# Antibody Fv design against Helix-turn-helix type 11 domain-containing protein

The target was Helix-turn-helix type 11 domain-containing protein: MTKKGLDKVILKYVGDQAPRPVSTREISEKLKIAWHTADRYCLKLQLQKKFSCFTIGKSTAWFIVK

The starting Fv, numbered sequentially along each chain, was: VH: QVQLVQSGAEVKKPGSSVKVSCKASGGKFGPFVLSWVRQAPGQGLEWMGWIISKNSNTNYAQKFQGRVIITADESSNTAYMELNSLKSEDTAVYYCAKHPGDERSIYSEESFIKRQIWGQGTMVTVSS VL: DIVLTQTPLSLPVSLGDQASISCRSSQSLVDSFGDTYFHWYLQKPGQSPKLLIYKVSNRASGVPDRFSGSGSGTDFTLKISRVEAEDLGVYFCSQKDTDANVTFGAGTKLELK

In silico complex, binder last:
Amino acid sequence: MTKKGLDKVILKYVGDQAPRPVSTREISEKLKIAWHTADRYCLKLQLQKKFSCFTIGKSTAWFIVK
Amino acid sequence: QVQLVQSGAEVKKPGSSVKVSCKASGGKFGPFVLSWVRQAPGQGLEWMGWIISKNSNTNYAQKFQGRVIITADESSNTAYMELNSLKSEDTAVYYCAKHPGDERSIYSEESFIKRQIWGQGTMVTVSS
Amino acid sequence: DIVLTQTPLSLPVSLGDQASISCRSSQSLVDSFGDTYFHWYLQKPGQSPKLLIYKVSNRASGVPDRFSGSGSGTDFTLKISRVEAEDLGVYFCSQKDTDANVTFGAGTKLELK
């Protein structure tokens, strides 16, 4: 997956999983992107108030804010 | 072993409201995902909505939009479903269903789907 | 909303029979990422529903291999190769769409003749 439109693809994937929160690792593996790339875009979407997250154990799980 | 215990049966008059509680016991405190589903006597299952306890993020079935309020309290590991403007057709057993994650995998698809835990149900009867 | 239509609504059987239950969706359940969030539940008398099959064909924990799910797109089938007394009850199909809405079929009552 290229960087072009990646925020939209991540938004779509996480939204489609609702109500299930989605880990950064799952996003990385499903979309075949580096973990830090997934993390950066999720943080961007959170800053845009489109995502929120919480931590269970050592993982961050992202979900759509409605 | 996690169990969901719902509040007791209620008899209500038309036009009133009901608030059913669903408390998890024996599980870890923290964010959770929980759904409410009802079943009228002799009828099928009807999804009402879900909540992600973090930020009280909710989604309601269109049929209940404007009448249902789902809330959560992470500190007591409890969710609530309030249904307003009750009608006789709201007579049903109300179930909560929780989707816990595991320690190693935060809400993996398999854990989320397979580890659904259902409450015992709460009968709400609406009659004049 | 996506409508799930189950057939039959009542399925009388003898113990040992093969049983087949169909569920048809008003639209395709395959999402943009190739996943299908279609499930089967069993509700025995006086009990809460229990997950039986998830994502079309995967058995939940403790579900015997006489239960199998199949289908794609809009047409889904649950089969029981040899009905046992513990299998009696009401079977519901369910789906989650891309707006996170959930719907259930009306149910199929598996009962003795």

Every structure and binding outcome described here was predicted by computation rather than measured.

## CDR-H3 and neighbouring loops

The first mutant combined heavy-chain Y107->V / light-chain D99->S and ranked level with the starting design, which remained the baseline. Valine kept the backbone hydrogen bond to target R20 and the packing against I56, so the tyrosine ring seemed dispensable. It also reached target P21, which heavy-chain V33 released. Light-chain S99 gave up only a marginal contact with target K66.

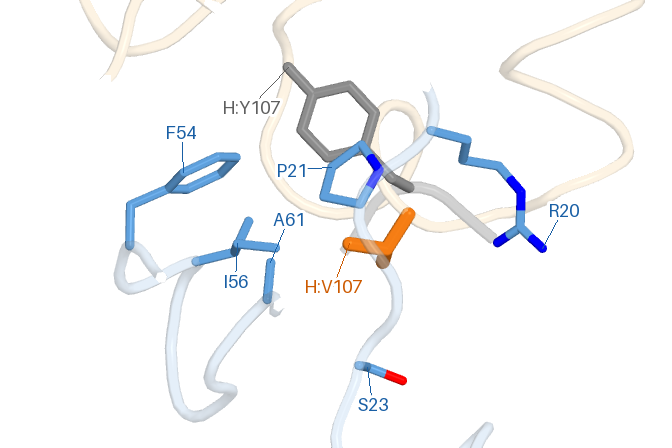
Heavy-chain Y107->V is shown near target R20, P21 and I56, with the old side chain gray, the new one orange and target residues blue. Each close-up shows one of several predicted models, with close polar atoms joined by dashes; some don't hold up in repeat predictions, and the text doesn't count them.

Heavy-chain Y107->D / F112->Y was predicted to improve binding and became the baseline. D107 left target R20 and I56, forming a backbone hydrogen bond to R25 and another hydrogen bond to S59. Y112 stayed against target R20 but lost P19, while heavy-chain E103 gained a bond to the backbone of target K58. The new polar contacts may have helped, though neither substitution was tested alone.

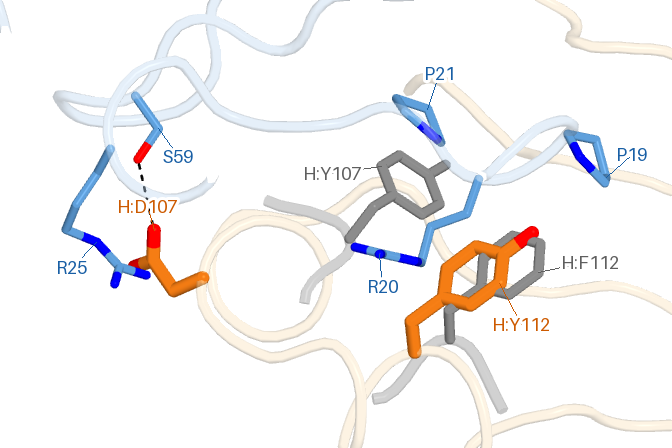
Heavy-chain Y107->D / F112->Y is shown with target P19, R20, R25 and S59, the old binder overlaid on the new pose.

Heavy-chain T58->W / D102->Y with light-chain Y37->F left the ranking essentially unchanged. Y102 packed against target P21, F54 and I56, where aspartate had only grazed I56, and W58 remained peripheral. Light-chain F37, lacking a hydroxyl, lost the hydrogen bond to target Q17, and heavy-chain E103 lost its bond to target K58. Gains and losses may have cancelled.

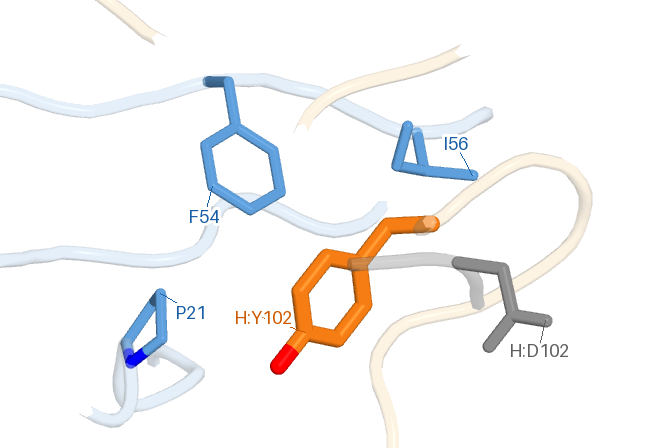
Heavy-chain D102->Y is shown beside target P21, F54 and I56.

The calculation was indifferent to heavy-chain D107->R / light-chain T98->S. Arginine surrendered the hydrogen bonds to target R25 and S59, and the smaller serine no longer packed against target D16. Tolerance of this charge reversal suggested that the bonds made by heavy-chain D107 were not essential.

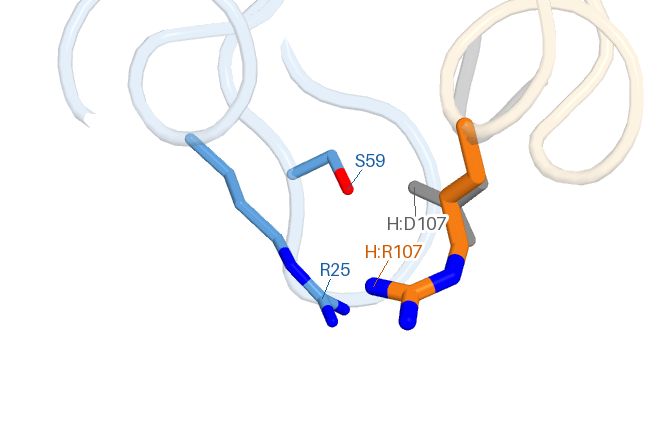
Heavy-chain D107->R is shown with target R25 and S59.

## CDR-H1 and CDR-L1

With heavy-chain V33->Y / D107->Y and light-chain F33->L, the modelled interface deteriorated sharply. No reliable pose emerged, so the new contacts were unknown. In the baseline, heavy-chain V33 lay against target P19 and P21, while light-chain F33 covered a helical patch of target V9, K12, Y13 and L31. A bulky tyrosine might have crowded the prolines, but the cause could not be isolated.

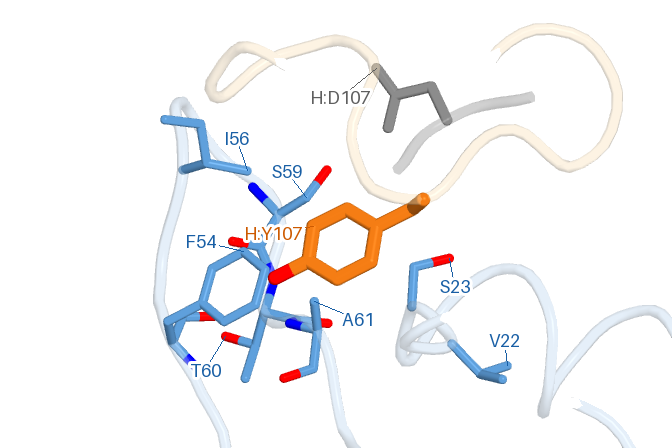
Heavy-chain D107->Y is overlaid on the baseline pose near target S23, I56 and S59.

Heavy-chain V33->T / light-chain F33->S ranked far lower than the baseline. Threonine held target P19 but lost P21, and serine retained only Y13 of the target's helical patch. Heavy-chain W50, I52 and K54 also shed some packing. Both substitutions placed a hydroxyl against largely nonpolar surface, and removing the phenyl ring probably left much of the patch uncovered.

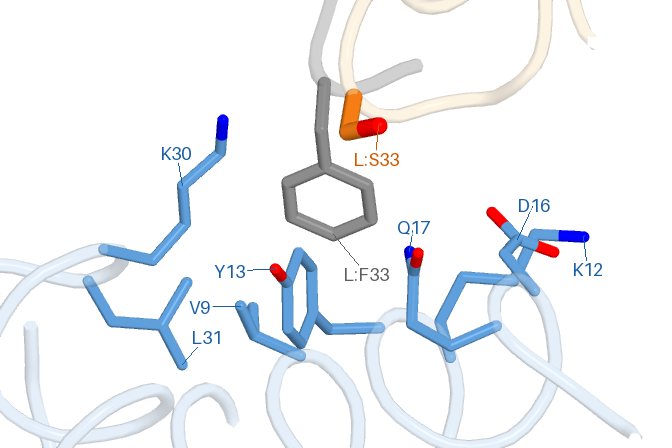
Light-chain F33->S is shown facing target V9, K12, Y13 and L31.

## Heavy-chain loops around target P21

The calculation favored heavy-chain I52->L / G101->L / D107->R, and all three substitutions joined Y112 in the new baseline. Glycine had scarcely reached the target, whereas L101 packed against its P21 and F54. L52 kept target F63 and shifted from P19 to P21. R107 again gave up the aspartate's hydrogen bonds, and heavy-chain N55 and E103 lost theirs too. Because D107->R had appeared in a neutral mutant, hydrophobic packing by one or both leucines was the likelier explanation.

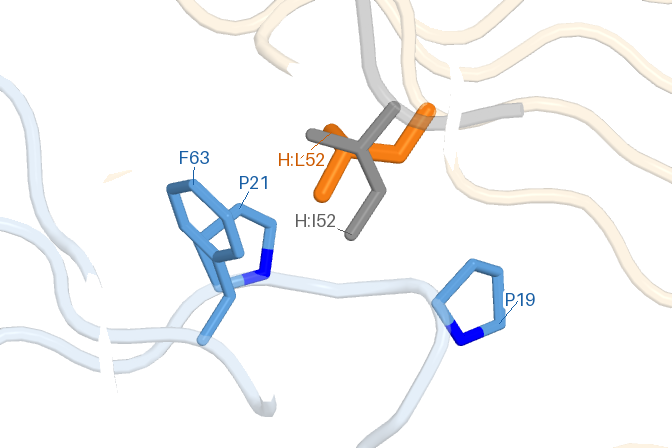
Heavy-chain I52->L is shown among target P19, P21 and F63.

## CDR-H2 and the helical patch

Heavy-chain N57->E / light-chain F33->Y was predicted to impair binding. E57 added a salt bridge to its contact with target K66. Y33 kept target Y13 and L31 but exchanged V9 and K12 for K30. The extra hydroxyl may have displaced the ring from its hydrophobic seat, although a cost from the glutamate could not be excluded.

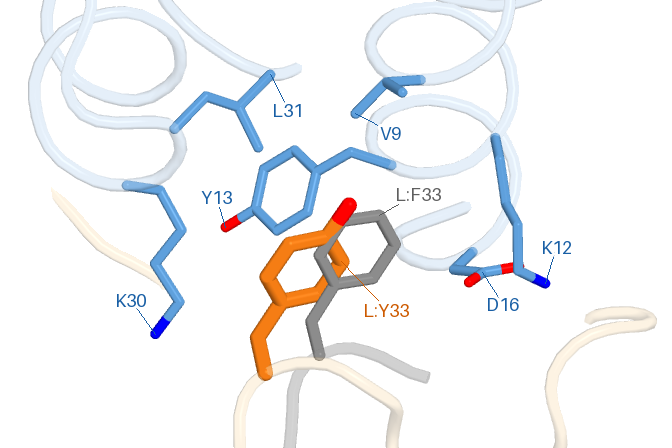
Light-chain F33->Y is shown with target V9, K12, Y13, K30 and L31.

Heavy-chain K54->V / Y112->D with light-chain F33->K was strongly disfavored by the calculation. The Fv could not be placed with confidence. Previously, heavy-chain K54 had lain against target F54 and F63, heavy-chain Y112 against target R20, and light-chain F33 on the helical patch. Replacing both rings with charged groups plausibly disrupted separate parts of the interface at once.

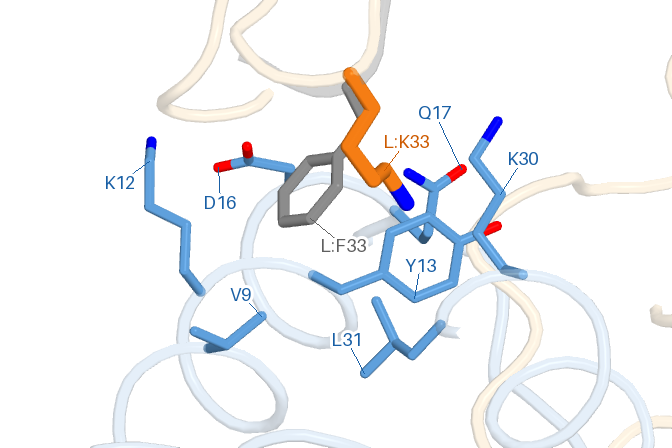
Light-chain F33->K is overlaid on the baseline pose beside target V9, K12, Y13 and L31.

A steep fall in rank followed heavy-chain N57->S / light-chain F33->D, again without a dependable pose. N57 had contacted only target K66, whereas F33 had spanned the helical patch. Aspartate seemed the likelier culprit, since it would bring a negative charge onto nonpolar surface near target D16.

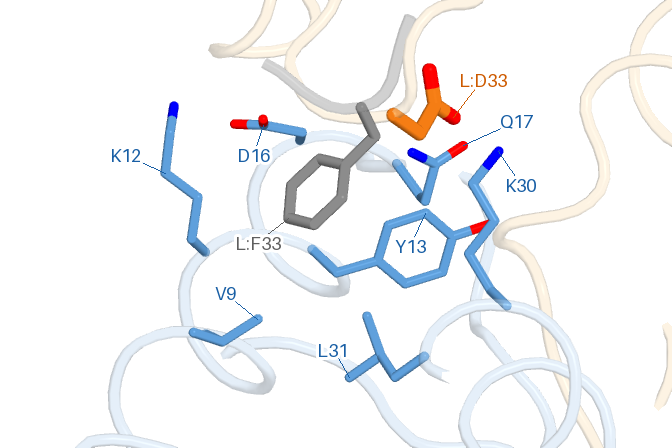
Light-chain F33->D is superposed on the baseline pose near target V9, Y13, D16 and L31.

## The target's strands

Heavy-chain P31->T / N57->R / I106->L ranked lower. T31 still met target F54, and L106 still met target I56 and A61. R57 traded target K66 for a hydrogen bond to the backbone of I64. Elsewhere, heavy-chain W50, K54 and L101 lost target A18, F63 and F54, respectively. This hinted at a general loosening, but the contacts implicated no single substitution.

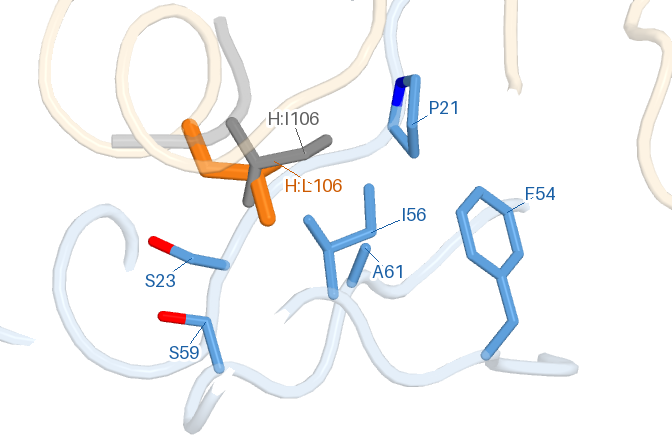
Heavy-chain I106->L is shown near target F54, I56 and A61.

Heavy-chain L52->P / I106->R was predicted to leave binding much as it was. Proline lost the leucine's packing against target P21 and F63. Arginine left target I56 and A61 for a salt bridge with E29, which also brought it near the positive charge of target R25. Heavy-chain S108 gained a hydrogen bond to target E26, so polar contacts may have compensated for lost packing.

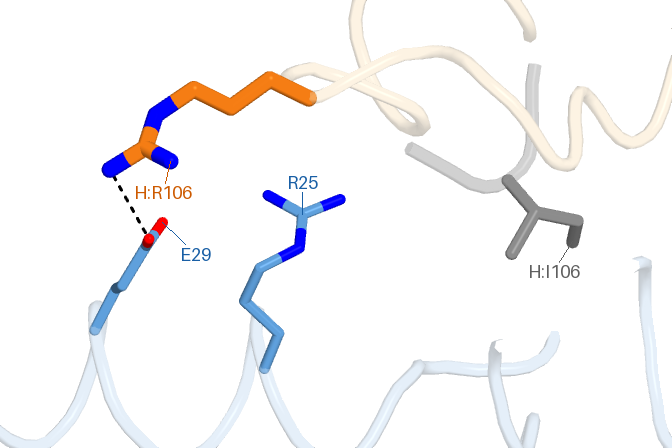
Heavy-chain I106->R is shown with target R25 and E29, the old binder overlaid on the new pose.

## CDR-H3 at target R20

The modelled interface deteriorated greatly with heavy-chain S56->D / Y112->E. Position 56 made no stable contact before or after. E112 still lay against target R20 but formed no salt bridge, while heavy-chain N57 and L101 lost target K66 and F54, respectively. An aromatic ring offers arginine a broad, flat surface, and an opposite charge apparently did not replace it, though D56 may also have contributed.

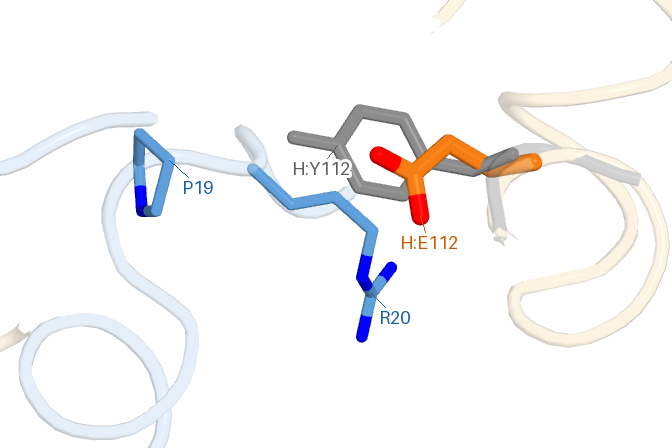
Heavy-chain Y112->E is shown beside target P19 and R20.

Heavy-chain D102->E / E109->Y / Y112->D was predicted to impair binding severely, and gave no trustworthy pose. In the baseline, D102 was peripheral, but E109 formed a salt bridge with target R20 and Y112 packed against the same arginine. Changing both of its partners together was a plausible cause.

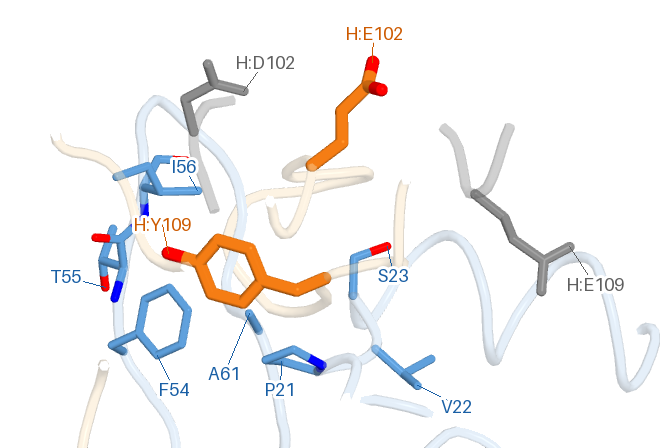
Heavy-chain E109->Y / D102->E is overlaid on the baseline pose near target P21, S23, F54 and I56.

## Light-chain loops and adjoining CDR-H3

Heavy-chain L101->G / Y112->F with light-chain F33->G ranked far lower. G101 lost the packing against target P21 and F54, F112 stayed on target R20, and light-chain G33 made no lasting contact. Both heavy-chain substitutions restored starting residues and may have undone earlier gains, while vacating the helical patch probably added to the damage.

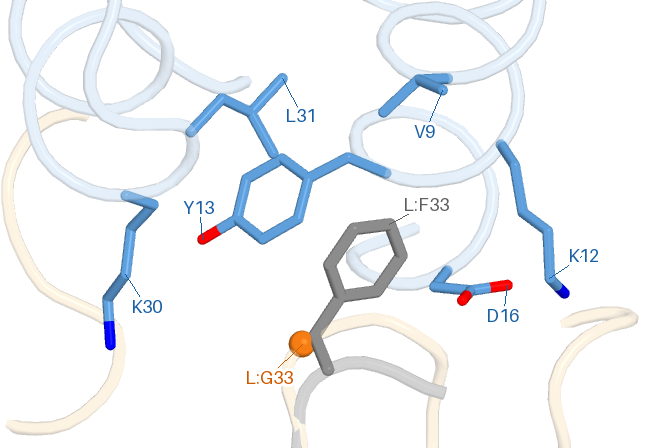
Light-chain F33->G is shown opposite target V9, K12, Y13 and L31.

Light-chain F33->L / Y37->K was neither favored nor disfavored. Leucine retained only target Y13, and lysine preserved the hydrogen bond to target Q17. Heavy-chain E103 gained contacts with target I56, G57 and S59 as CDR-H2 lost some packing. Serine at light-chain 33 had also kept Y13, so leucine's greater hydrophobic bulk may have mattered. This result also pointed toward heavy-chain V33->Y as the main problem in the earlier mutant containing light-chain F33->L.

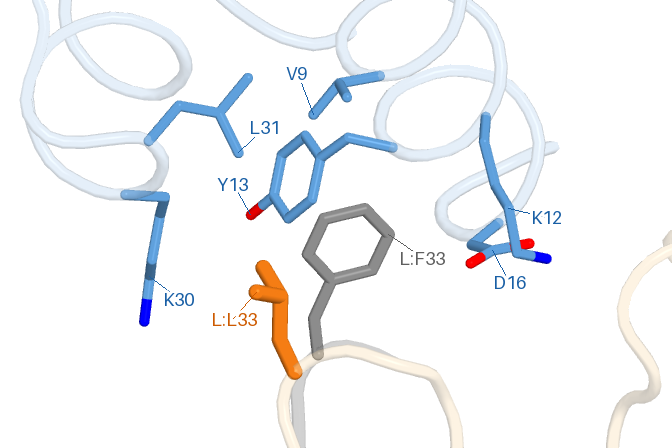
Light-chain F33->L is shown with target V9, K12, Y13 and L31.

Heavy-chain K114->Q with light-chain F38->L / T98->S ranked alongside the baseline. Neither heavy-chain 114 nor light-chain 38 engaged the target consistently, before or after. S98 again loosened the contact with target D16, and light-chain K96 lost its hydrogen bond to the backbone of target A18, with no evident net cost.

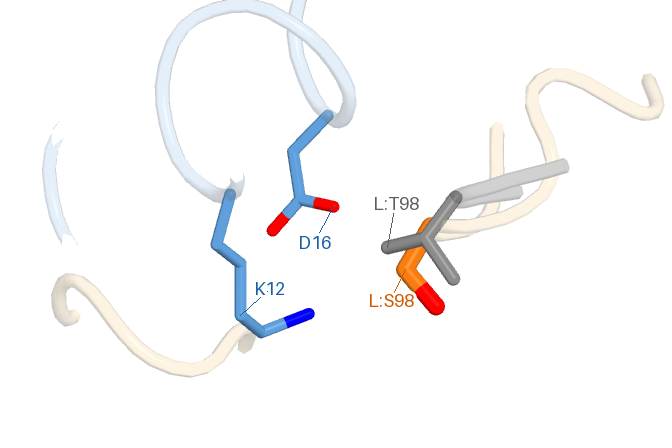
Light-chain T98->S is shown near target K12 and D16.

## The whole interface

The best design carried heavy-chain I52->L / G101->L / Y107->R / F112->Y with an unchanged light chain. It ranked higher than the start and had a confidently predicted interface.

Its sequence was: VH: QVQLVQSGAEVKKPGSSVKVSCKASGGKFGPFVLSWVRQAPGQGLEWMGWILSKNSNTNYAQKFQGRVIITADESSNTAYMELNSLKSEDTAVYYCAKHPLDERSIRSEESYIKRQIWGQGTMVTVSS VL: DIVLTQTPLSLPVSLGDQASISCRSSQSLVDSFGDTYFHWYLQKPGQSPKLLIYKVSNRASGVPDRFSGSGSGTDFTLKISRVEAEDLGVYFCSQKDTDANVTFGAGTKLELK

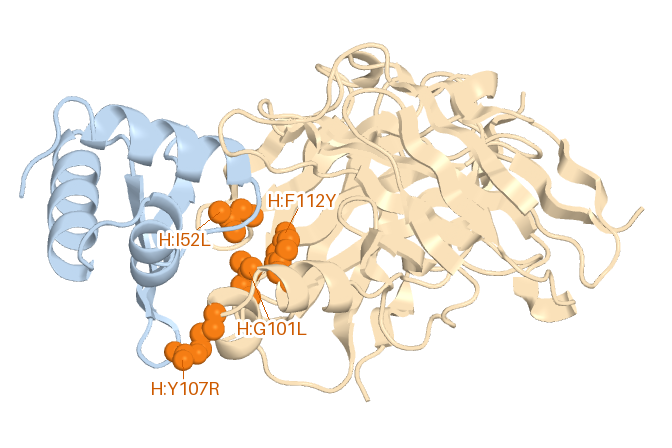
The final complex is shown with the target pale blue, the binder pale orange and side chains that differ from the start as orange spheres.

The predictions favored a binder that covered three regions of the target, although these preferences were inferred from combined substitutions. On the helical patch of V9, K12, Y13 and L31, they favored a sizeable hydrophobic side chain at light-chain 33. Phenylalanine gave the fullest coverage and leucine was tolerated in one setting. The tyrosine mutant ranked lower, and those with glycine, serine or a charged residue ranked far lower.

At target R20, the favored arrangement was an aromatic residue at heavy-chain 112, tyrosine in the best design, beside the salt bridge from heavy-chain E109. Across target P19, P21, F54 and F63, it was nonpolar packing from heavy-chain V33, W50, L52 and L101. Heavy-chain 107 accepted varied chemistry, as did light-chain 37, and light-chain 98 tolerated serine.

The choices to avoid, according to the predictions, were tiny or charged residues at light-chain 33, acidic residues at heavy-chain 112 despite the neighbouring target arginine, and, less certainly, bulky or polar replacements for heavy-chain V33.